Researcher: The target is a chemotaxis phosphatase CheX-like domain-containing protein from Rosistilla: MLTSENQAFQKAVEEILASCLSCDATLKEIGETTPADRIHEIKGIIGISGAICGTAALSITRDFAYKATGALLGETPTELNSDVVDAVGEIVNMIAGRARVLLGNEATNMSLPSVILGQCEIAFGSENHGTCLRFETPWGPVSMELVLKQQSNSPIPNVTPVAILA

The starting binder is a nanobody, numbered sequentially rather than by an antibody scheme: EVQLVESGGGLVQAGGSLRLFCAASGFTIRKRIMAWLRQAPGKRREWVALIFGGGGAYYADSVKDRFTISRDNAKNTVSLQMNSLKPEDTAIYFCARYKYGQALLWGQGTQVTVSS

How does it sit?

Modeller: All structures and binding effects here are computed, with no experimental test. In CDR1, R30 and K31 form salt bridges with target E75, K31 also pairs with target D83, and I33 rests against target E90. In CDR2, F52 covers target C20, L72 and M94, Y58 lies against target I16, S19 and C20, and G53 and G54 hydrogen-bond to target L72, backbone to backbone. Framework D61 pairs with target R98. In CDR3, K99 pairs with target D86, while Y100 nestles among target G89, E90, L112 and P113, its backbone bonding to E90.

Researcher: Does a variant with G53Y, K99Q and Y100T outperform the start, our initial reference?

Modeller: No, it is predicted to underperform badly. No reliable pose emerges. Losing K99's charge and Y100's ring could both hurt, but the mutations cannot be separated here.

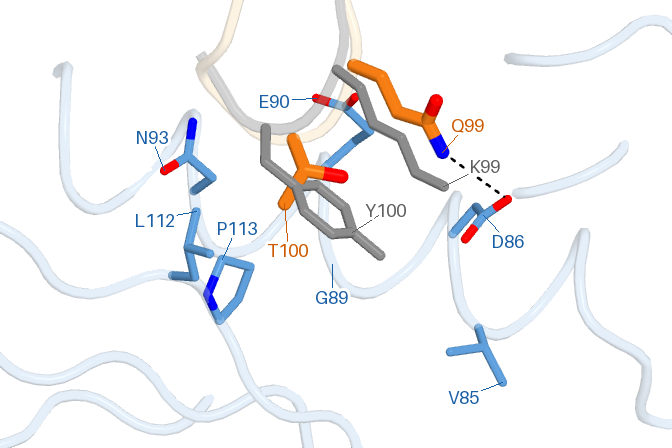
Y100T and K99Q near target D86, E90 and P113, with old side chains gray, new ones orange and target residues blue. Throughout, dashed lines are the polar contacts of just the one model drawn; the text follows the consensus of the predictions, so the two can differ.

Researcher: After K31R, does the binder attach better?

Modeller: No, about as before in the predictions. Arginine keeps both salt bridges, to target E75 and D83, so either positive side chain seems to suit this acidic patch.

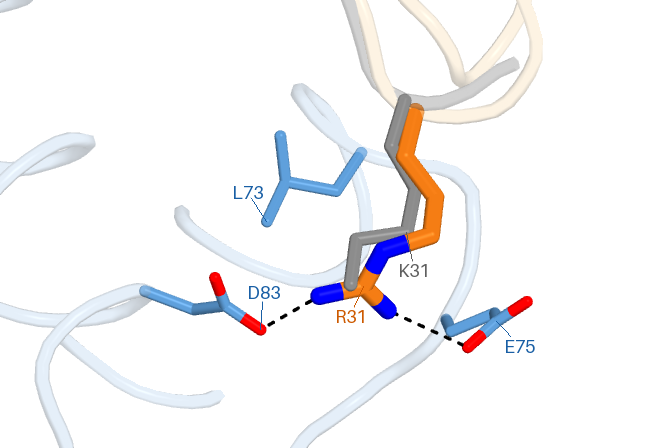
K31R beside target L73, E75 and D83.

Researcher: Suppose someone swaps in R30Y. Is that an upgrade?

Modeller: No, the prediction is more of a wash. The salt bridge to target E75 gives way to a glancing contact, suggesting that this bridge contributes little.

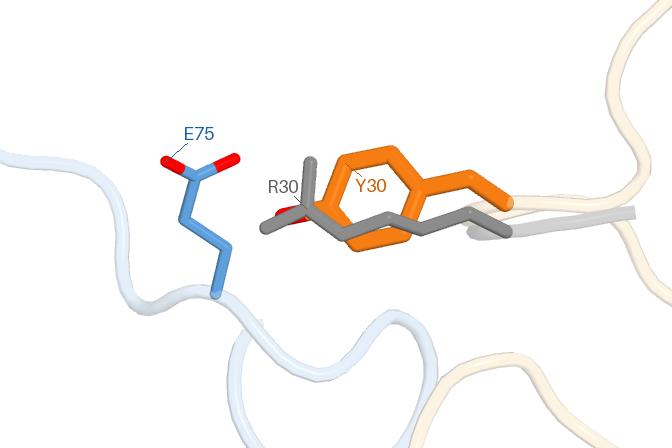
R30Y beside target E75.

Researcher: Does R32H outperform the reference?

Modeller: No, they are predicted to perform alike. Neither residue touches the target steadily, and binder K31 loses its packing against target E75 at no evident cost.

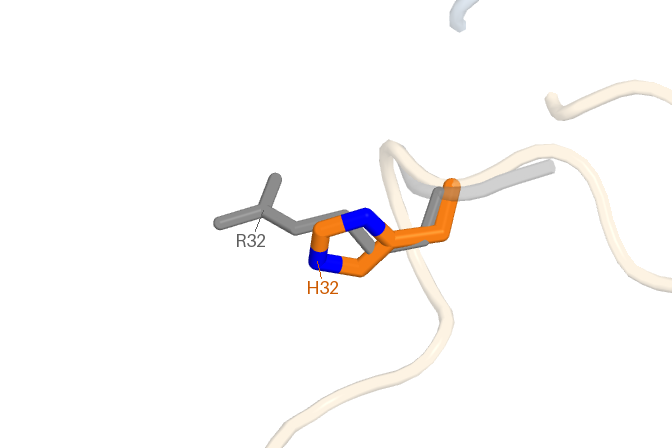
R32H, with no target residue near enough to draw.

Researcher: Does the binder attach better with Y58L?

Modeller: Yes, it is predicted to attach better, and this becomes the reference. Leucine keeps only target C20 of tyrosine's partners, and binder D61 loses its bridge to target R98, but binder G54 gains a backbone hydrogen bond with target L73. The smaller side chain may let CDR2 settle more favorably.

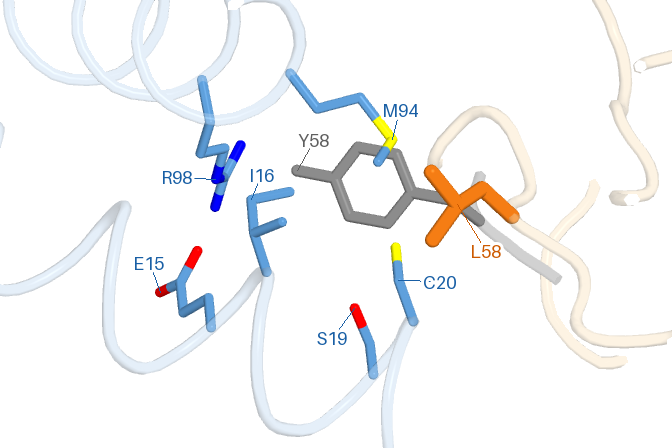
Y58L near target I16, S19 and C20.

Researcher: Would adding G53D be an upgrade?

Modeller: No, a predicted downgrade. Aspartate keeps the backbone bond to target L72 and touches L73. Binder L58 and D61 gain contacts, but K31 stops packing against target L73, E75 and D83. A side chain here may shift CDR1's seating.

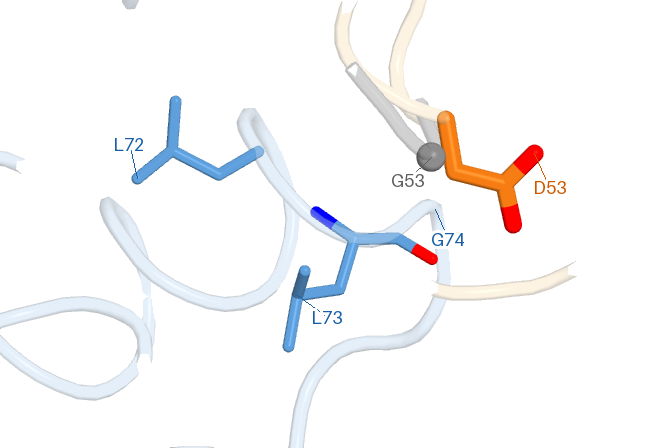
G53D beside target L72, L73 and G74.

Researcher: Do R32H, G54K and L58D together outperform the reference?

Modeller: No, they underperform by a wide predicted margin, with no dependable pose. R32H was neutral earlier, so suspicion falls on replacing the glycine that bonds to target L72 and L73, or on putting a charge against target C20.

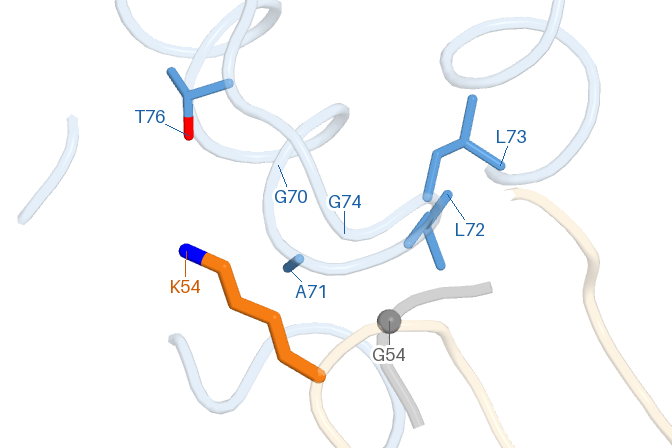
G54K near target A71, L72 and L73.

Researcher: After Y100E, is attachment better?

Modeller: No, it is expected to be far weaker, and the binder cannot be placed with confidence. The reference's tyrosine contacts target G89, E90, N93, L112 and P113. Glutamate removes that broad ring and probably meets repulsion from target D86 and E90.

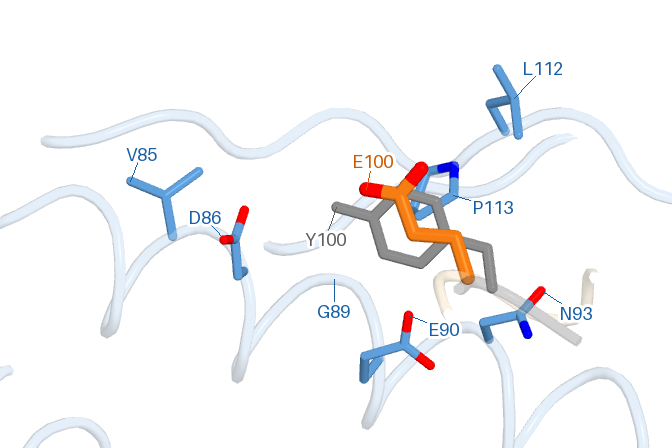
Y100E near target D86, E90 and P113.

Researcher: Suppose R30F, I33H and K99T go in together. An upgrade?

Modeller: No, a large predicted downgrade. H33 still lies against target E90, but F30 and T99 lose the salt bridges to target E75 and D86. Binder Y100 gains a hydrogen bond to D86, while binder K31 and G54 lose contacts. Since R30's bridge seemed dispensable, K99T is a plausible culprit, though this round does not isolate it.

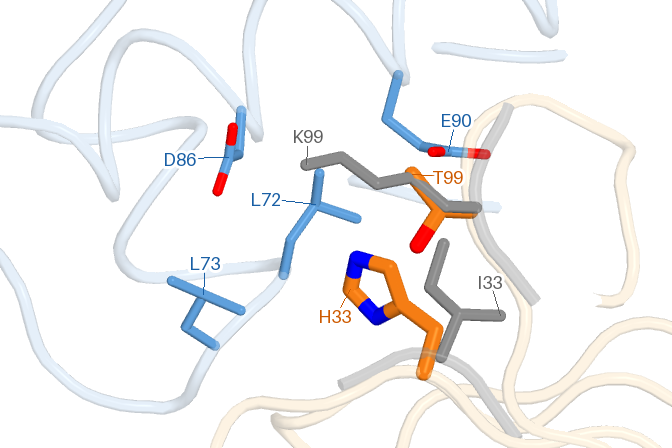
I33H and K99T near target D86 and E90.

Researcher: Does the combination of G53T, G54M and K99R outperform the reference?

Modeller: No, its computed binding is far poorer, and there is no trustworthy pose to explain why. Arginine preserves the charge at 99, so replacing both glycines may be the problem, but its different shape could also matter.

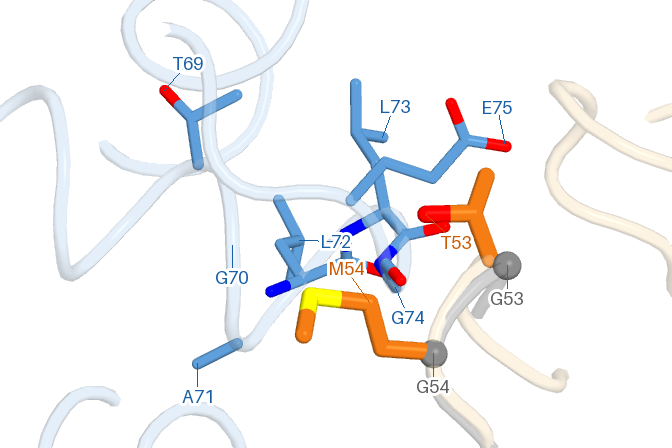
G53T and G54M laid onto the earlier design's pose, near target L72, L73 and G74.

Researcher: With G53Y alone, does the binder attach better?

Modeller: No, it is predicted to attach less well. Tyrosine keeps the bond to target L72 and adds packing against L73 and G74. However, binder G54 trades its backbone bonds with target L72 and L73 for one with A71, suggesting that the bulk pushes the loop out of register.

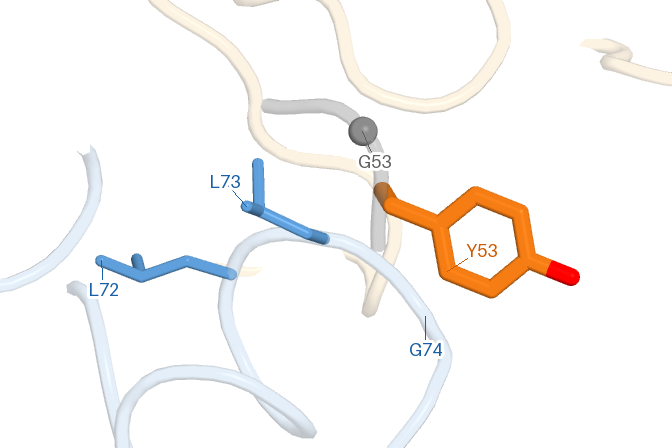
G53Y beside target L72, L73 and G74.

Researcher: Would F52M be an upgrade?

Modeller: No, a wash in the modelling. Methionine covers target C20, L72 and M94 just as phenylalanine does, with gains and losses elsewhere. This hydrophobic patch apparently does not require an aromatic ring. The reference keeps F52.

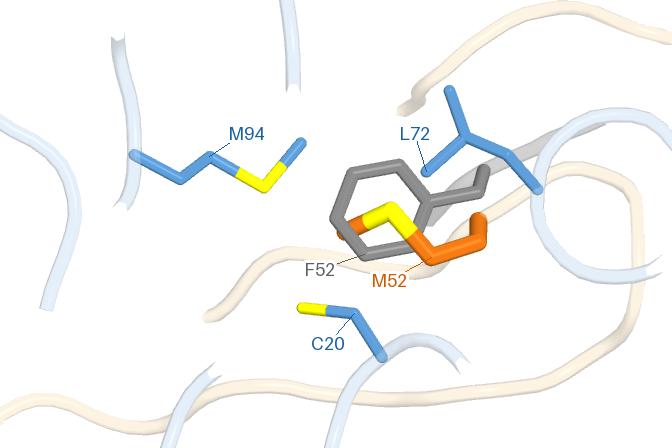
F52M against target C20, L72 and M94.

Researcher: Does G54W outperform the reference?

Modeller: No, it is predicted to underperform severely. Tryptophan contacts target C20, A71 and L72 and hydrogen-bonds to the backbones of C20 and A71. Yet glycine's bonds with target L72 and L73 disappear, and binder Y100 loses target L112. The new contacts seem a poor substitute for close backbone pairing.

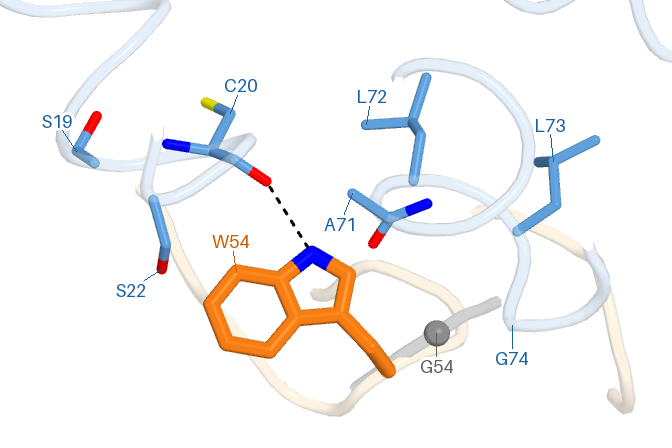
G54W near target C20, A71 and L72.

Researcher: Does Y100N make the binder attach better?

Modeller: No, far less well, by prediction. The backbone bond to target E90 survives, but of the ring's packing partners only target P113 remains. Asparagine is uncharged, so lost packing appears costly even without repulsion.

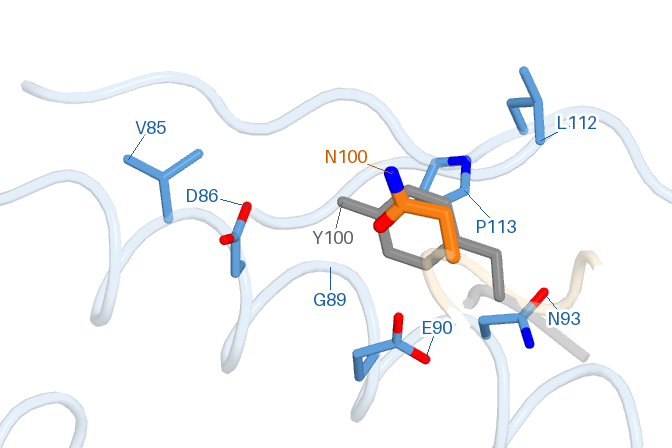
Y100N near target E90, L112 and P113.

Researcher: Suppose G54K goes in by itself. Is that an upgrade?

Modeller: No, a computed downgrade. Lysine touches target A71 and G74 and retains the backbone bond with L72, but loses the one with L73. Binder K31 also loses packing against target D83. Glycine's small size or flexibility probably suits this turn better.

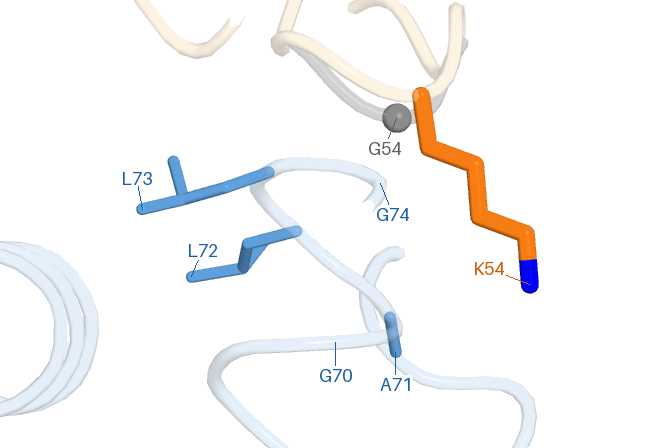
G54K beside target A71, L72 and G74.

Researcher: Does a variant with R32K, F52L and G56N outperform the reference?

Modeller: Yes, it is predicted to outperform, and all three mutations carry forward. Where G56 had no steady contact, asparagine rests against target C20 and hydrogen-bonds to target S22 and the backbones of S19 and C20. L52 keeps target C20 and L72 but loses M94, K32 makes no lasting contact, and binder G54 loses its bond with target L73. The asparagine's bonds are an attractive explanation, but no variant tests G56N alone.

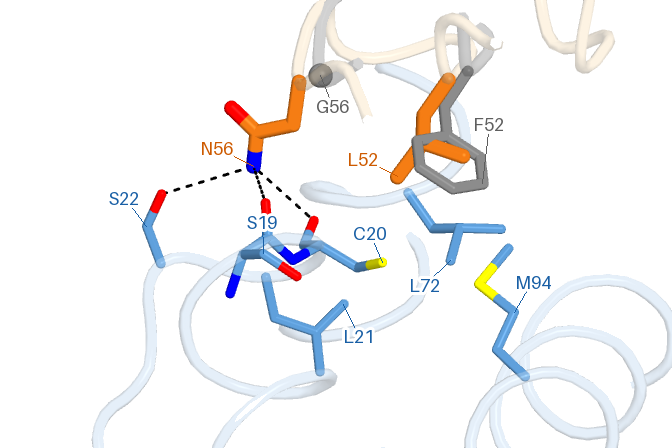
F52L and G56N near target S19, C20, S22 and L72.

Researcher: From there, do R30Y, K31H and G53Y improve attachment?

Modeller: No, predicted attachment is far poorer, without a credible pose. R30 only grazes target E75 in this reference, but mostly neutral histidine would likely forfeit K31's bridges to target E75 and D83, and G53Y was already unfavorable alone. Their shares of the loss are unknown.

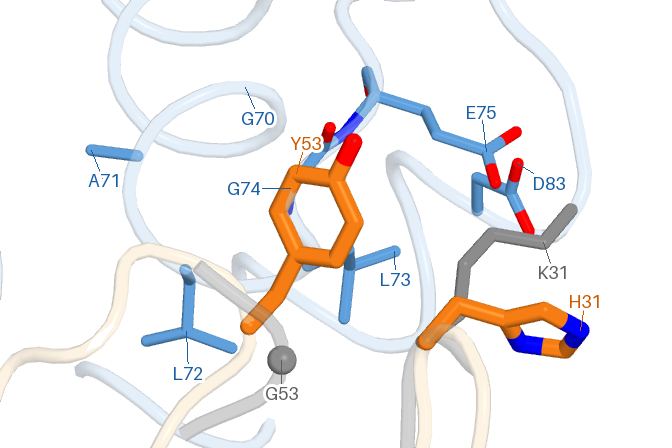
K31H and G53Y laid onto the earlier design's pose, near target L72, E75 and D83.

Researcher: Would Y100R be an upgrade?

Modeller: No, a steep predicted downgrade. Arginine gains a salt bridge to target D86 and keeps the E90 contacts, but gives up target G89, N93, L112 and P113. Complementary charge apparently cannot replace the ring's fit.

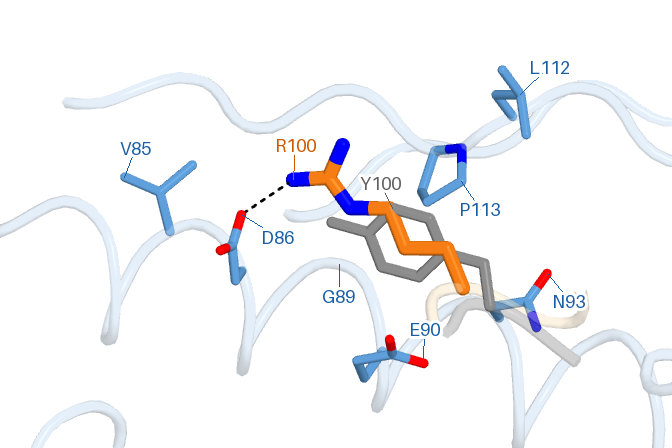
Y100R near target D86, E90 and P113.

Researcher: Which design is best overall?

Modeller: The one carrying R32K, F52L, G56N and Y58L: EVQLVESGGGLVQAGGSLRLFCAASGFTIRKKIMAWLRQAPGKRREWVALILGGGNALYADSVKDRFTISRDNAKNTVSLQMNSLKPEDTAIYFCARYKYGQALLWGQGTQVTVSS

It is predicted to bind far better than the start, with moderate confidence in its interface.

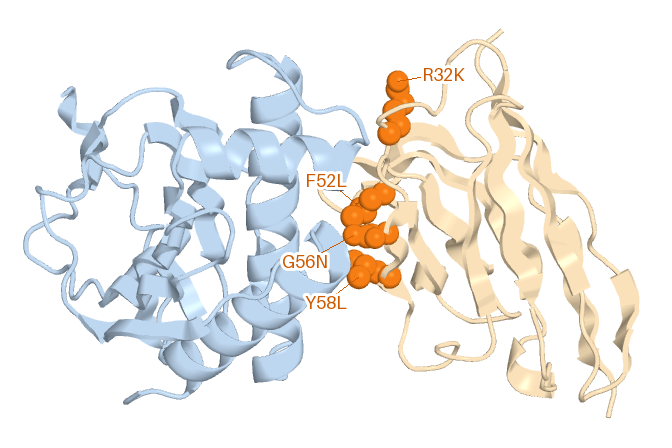
The final complex, with the target pale blue, the binder pale orange and the mutated side chains as orange spheres.

Researcher: What does this target want from a binder?

Modeller: The predictions favor positive side chains at binder positions 31 and 99, facing target E75, D83 and D86, with I33 against target E90. They favor tyrosine at 100, spanning the surface from target G89 to P113. In CDR2, they favor glycines at 53 and 54 for backbone pairing with target L72, a hydrophobic residue at 52 and leucine at 58 around target C20, and probably asparagine at 56 for hydrogen bonding. Positions 30 and 32 appear tolerant. The changes to avoid are bulky or charged side chains at 53 and 54, swapping Y100's ring for a polar or charged group and, less certainly, removing the charges at 31 and 99.